# A nanobody against a carrier domain-containing protein

The starting nanobody sat across a stretch of aromatic residues and a nearby acidic loop on its target, a carrier domain-containing protein.

Target: MSSSTKAEIRVFIIENFLFGDETQAPGDEVSLIENDIVDSTGILELVAYLEEHFGIAIADPEIVPENFDNIARLAAFTDGKLRHGLAAKAS

Starting nanobody: EVQLVESGGGLVQAGGSLGLSCSASGLISSSARYGWYRQAPGKQREFVARINSNGNAKYADTVKGRFTISRDNAKNTVYLQMNSLKPEDTAVYYCSSYQFGRGPYWGQGTLVTVSS

Numbering is sequential along each chain, not by an antibody scheme. The binder's R33, Y37, R50, S96, Y98 and P104 surrounded target F19. R33 also formed salt bridges with target D39 and E45, while CDR2 lay along target N35 to S40.

Every structure and effect here was computed, with outcomes judged from predicted interfaces rather than measured. Each round mutated the current lead and was compared with it.

## Around target F19 and the acidic loop

In round 1, R33Y/S53K/S96F/Y98H produced a large predicted decrease in binding. No reliable pose emerged. The mutations removed R33's salt bridges and the side chains that hydrogen-bonded to target D39 and N16, so several causes were possible.

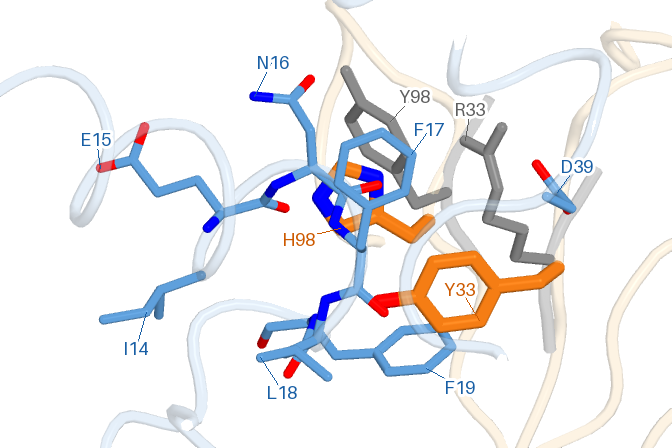
R33Y and Y98H, laid onto the earlier pose near target N16, F17, F19 and D39, with old side chains gray, new ones orange and target residues blue. Each close-up shows one of several predicted models, with close polar atoms joined by dashes; only those that persist from model to model count as bonds in the text.

Round 2's G35W/Y98Q was predicted to be highly detrimental, and the complex could not be placed with confidence. Binder G35 had only grazed target F19, but tryptophan may have needed more room than existed there. Y98's contacts with target N16 were also at stake.

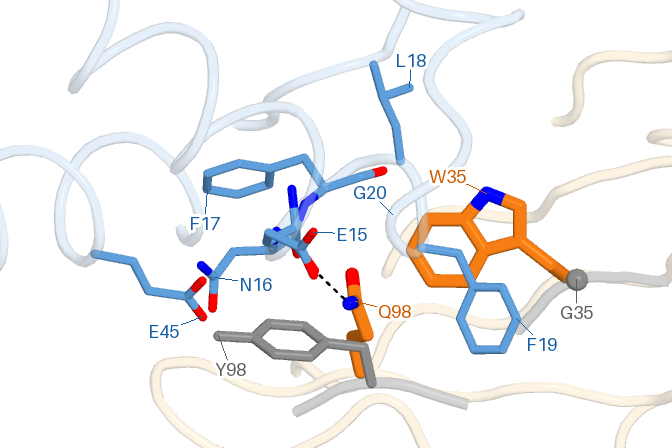
Y98Q and G35W near target N16, F17 and F19.

N52G/N56L, in round 3, weakened predicted binding. Both asparagines had hydrogen-bonded to target D36, N52 through the target's backbone. Their replacements scarcely reached the loop, and binder N54 lost its bond to target S40. New contacts with target N35 and F12 apparently did not compensate.

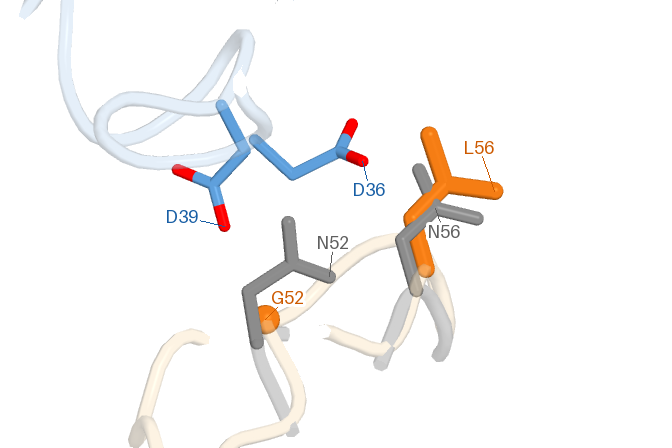
N52G and N56L beside target D36 and D39.

With Y34I/N54T included, round 4's binder was expected to underperform the lead. Position 34 stayed marginal to target F19, while T54 gave up the hydrogen bond to target S40. Binder N52's bond to target D36 went too, suggesting a loosened CDR2.

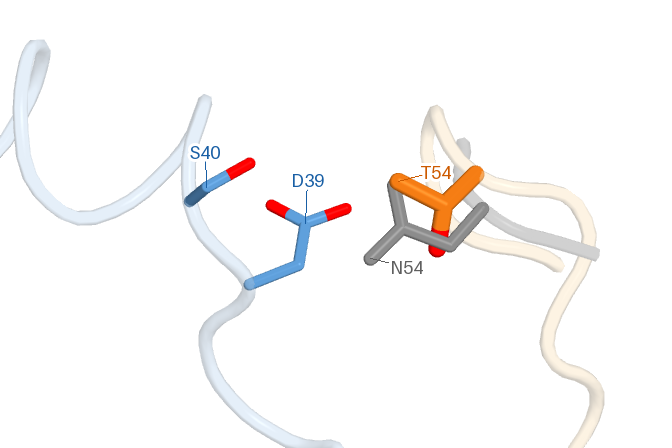
N54T beside target D39 and S40.

Predicted affinity fell steeply after S31V/G35R in round 5, with no dependable pose. Binder S31 had rested against target T41. Valine was a modest change in size, so I would suspect the arginine, again putting bulk at position 35.

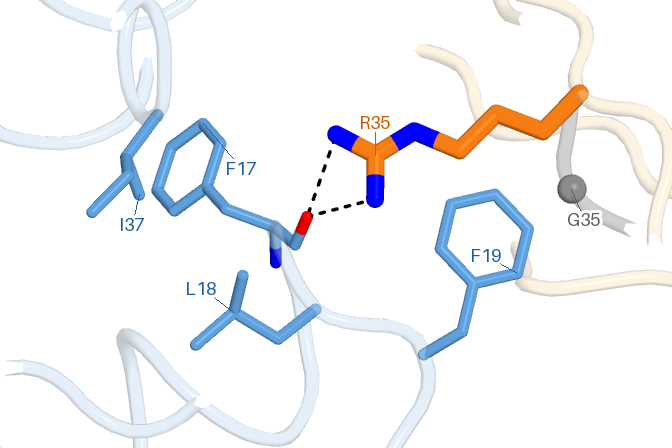
G35R near target F17, L18, F19 and I37.

## CDR2 and CDR3 at the target's loops

Round 6, N52R/Y98D, brought a large drop in computed binding and no trustworthy pose. Arginine might seem suited to an acidic loop, but it may not have fitted where N52 met the target backbone. D98 also replaced a ring beside target F19 with a charge.

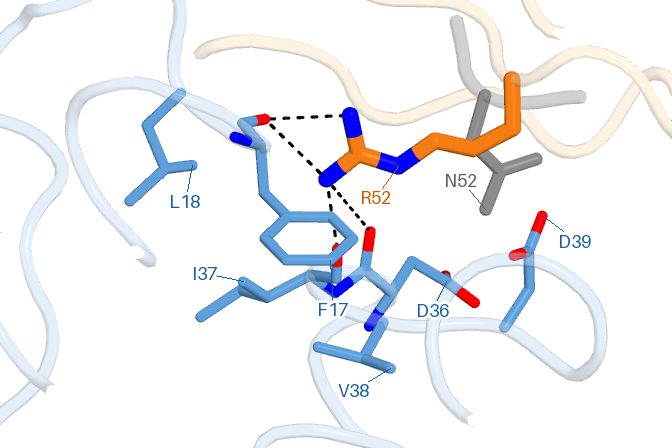
N52R beside target D36, I37, V38 and D39.

N52L/Y98L, in round 7, was predicted to be strongly beneficial and became the current lead. L52 lay against target D36 and D39, and L98 added target F17 to its contacts with N16 and F19. Both positions lost hydrogen bonds, as did binder S53 and N54. Better nonpolar fit probably outweighed those losses, though neither leucine was tested alone.

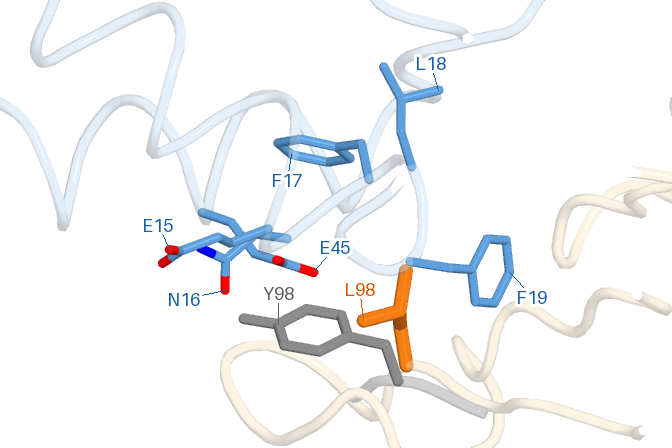
Y98L against target N16, F17 and F19.

In round 8, R33Q/Y34N/F100M/G101D greatly weakened modelled binding. Q33 kept target F17 and bonded to the I37 backbone, but lost the salt bridges to D39 and E45. D101 lost the glycine's backbone bond to target E45. Although M100 reached target F12 and Y49, removing positive charge and adding negative charge probably suited this acidic surface poorly.

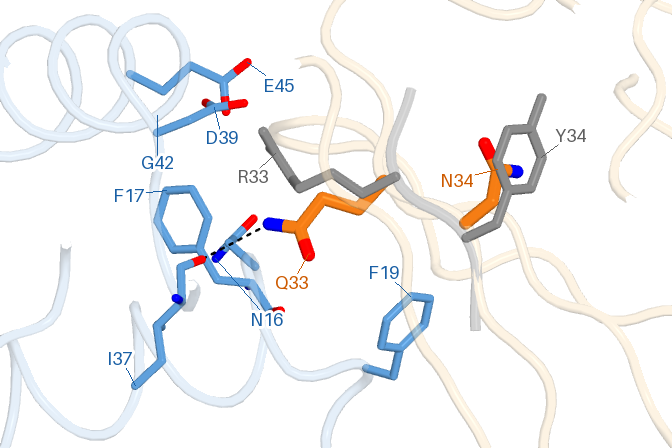
R33Q and Y34N near target F17, F19, D39 and E45.

Carrying L98N/G101R, round 9's design was expected to outbind the lead, and replaced it. N98 hydrogen-bonded to the backbone of target E15 while staying against N16 and F19. R101 traded the backbone bond to target E45 for a salt bridge with target E52, and binder F100 gained target F12. Either new polar interaction could have helped.

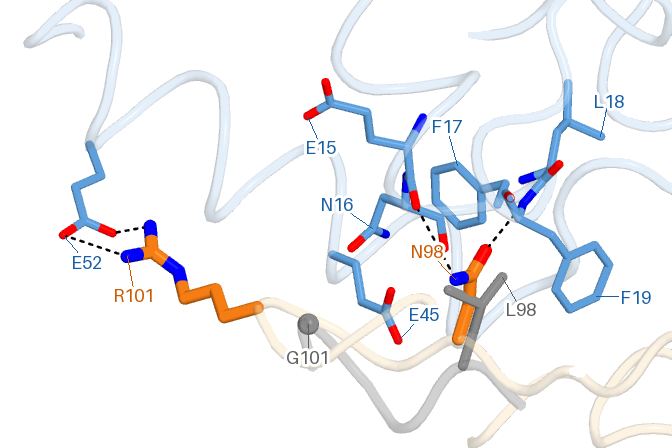
L98N and G101R near target E15, N16, F19 and E52.

## The center of the interface and its margins

Computed affinity dropped sharply with Y34H/G35R in round 10, and no convincing complex formed. Both original residues had only brushed target F19. Crowding at binder position 35 was again a plausible cause.

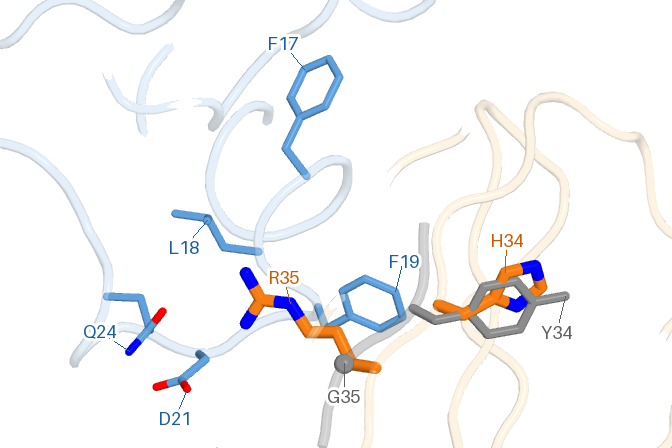
G35R and Y34H near target L18, F19 and D21.

For round 11's R33M/L52R/K58T/N98F, the prediction was a large decrease in binding, without a credible pose. K58 had contributed little contact. The other mutations removed the salt bridge to target E45, the leucine spanning target D36 to D39, and the side chain bonded to target E15.

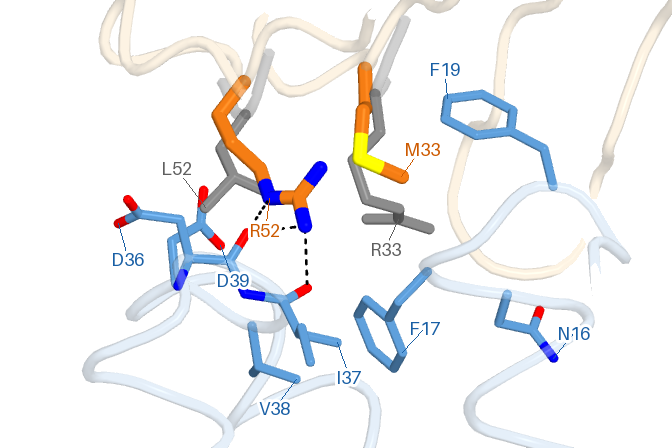
L52R and R33M near target F17, F19 and D36 to D39.

S31T/N54S/S97Y/P104V looked beneficial in round 12's prediction and became the current lead. S54 added a side-chain hydrogen bond to target D39. T31 still met target T41, V104 still met F19, and Y97 stayed marginal. Binder N98 and R101 gained hydrogen bonds to target F17 and N16 respectively, while R33 switched its backbone partner from N16 to I37. The gain may have been partly indirect.

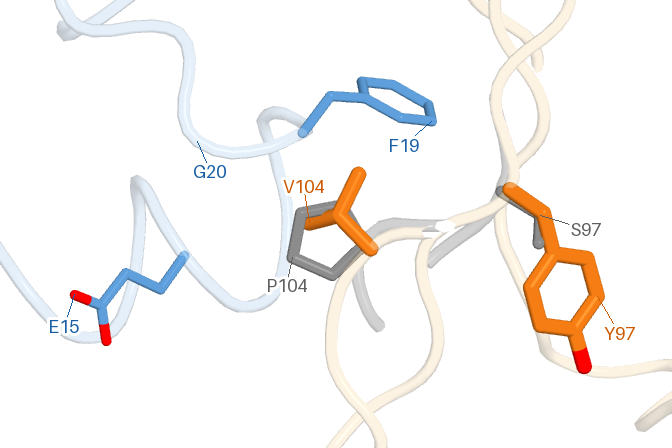
P104V and S97Y near target E15, F19 and G20.

Round 13's S53R/N56G left predicted binding about unchanged, so the lead stayed. R53, like the serine, hardly engaged target D39 or T41. G56 lost the hydrogen bond to target D36, which appeared dispensable in this setting.

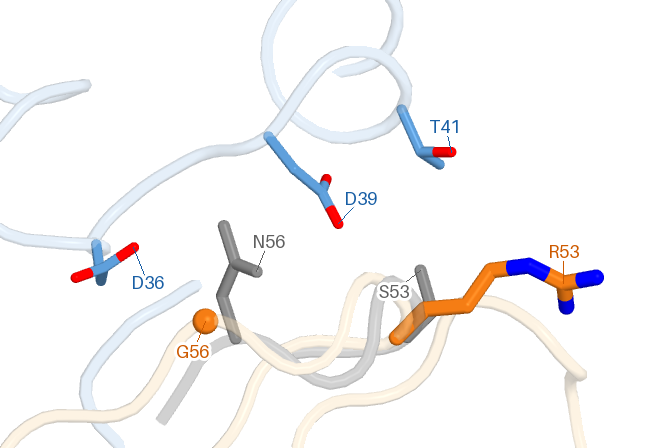
S53R and N56G near target D36, D39 and T41.

With S54D/Y97S/N98S/V104I, round 14's binder was expected to track the lead closely, and was not carried forward. D54 kept its backbone bond to target D39 but brought like charges together. S98 still bonded to the target backbone, now at E15 and N16, and I104 added contact with target E15. Gains and losses may have cancelled.

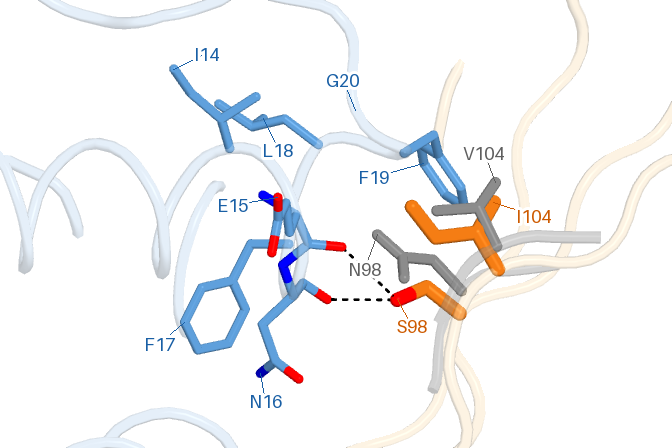
N98S and V104I near target E15, N16 and F19.

## CDR3 at the target's helices

Predicted affinity decreased greatly with G35W/F100Y in round 15, leaving no reliable pose. Binder F100 had nestled against target F12, E45 and A48, where an added hydroxyl might be awkward. However, the tryptophan at position 35 made it impossible to blame the tyrosine.

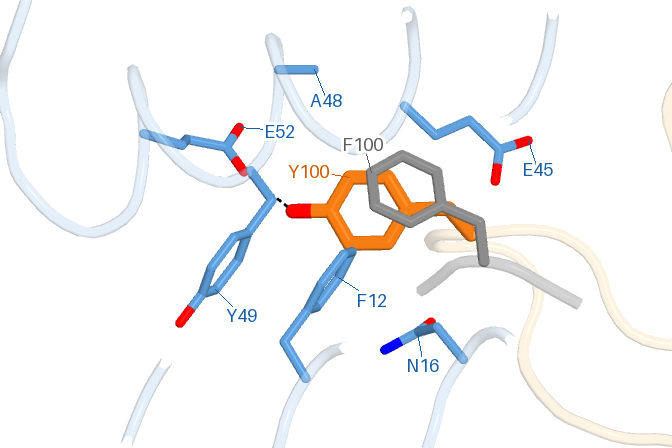
F100Y near target F12, E45, A48 and Y49.

Round 16, T31R/L52I/K58H/F100K, gave a decrease in predicted binding. R31 still met target T41, and H58 remained peripheral. I52 lost target I37, while K100 lost target A48 despite reaching N16 and the E45 backbone. Poorer nonpolar packing was a plausible explanation.

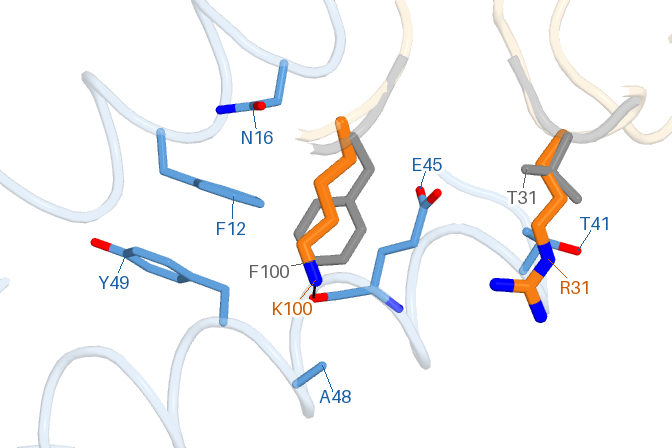
F100K and T31R near target F12, T41, E45 and A48.

## What this target wants

The best design came from round 12 and carried S31T/N52L/N54S/S97Y/Y98N/G101R/P104V. Its interface was confidently modelled, and its predicted binding was far better than the start's.

Final nanobody: EVQLVESGGGLVQAGGSLGLSCSASGLISSTARYGWYRQAPGKQREFVARILSSGNAKYADTVKGRFTISRDNAKNTVYLQMNSLKPEDTAVYYCSYNQFRRGVYWGQGTLVTVSS

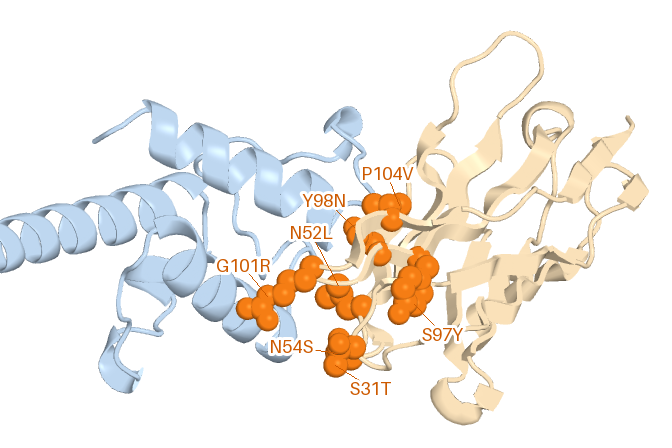
The whole final complex, with the target pale blue, the binder pale orange and side chains differing from the start as orange spheres.

The predictions favor enclosing target F19 with binder R33, Y37, R50, S96, N98 and V104. At position 98, a small polar side chain that bonds to the target backbone fits well. They favor leucine at 52 along target D36 to D39, serine at 54 beside D39, and phenylalanine at 100 against target F12 and A48. Arginines at 33 and 101 pair with target E45 and E52, but positive charge seems useful only where it reaches a partner. Binder positions 53, 56 and 97 appear more tolerant.

The predictions argue against bulk at binder position 35, arginine at 52, and replacing R33. Every such variant fared far worse, although mutations always came in combination, so these individual assignments remain inferences.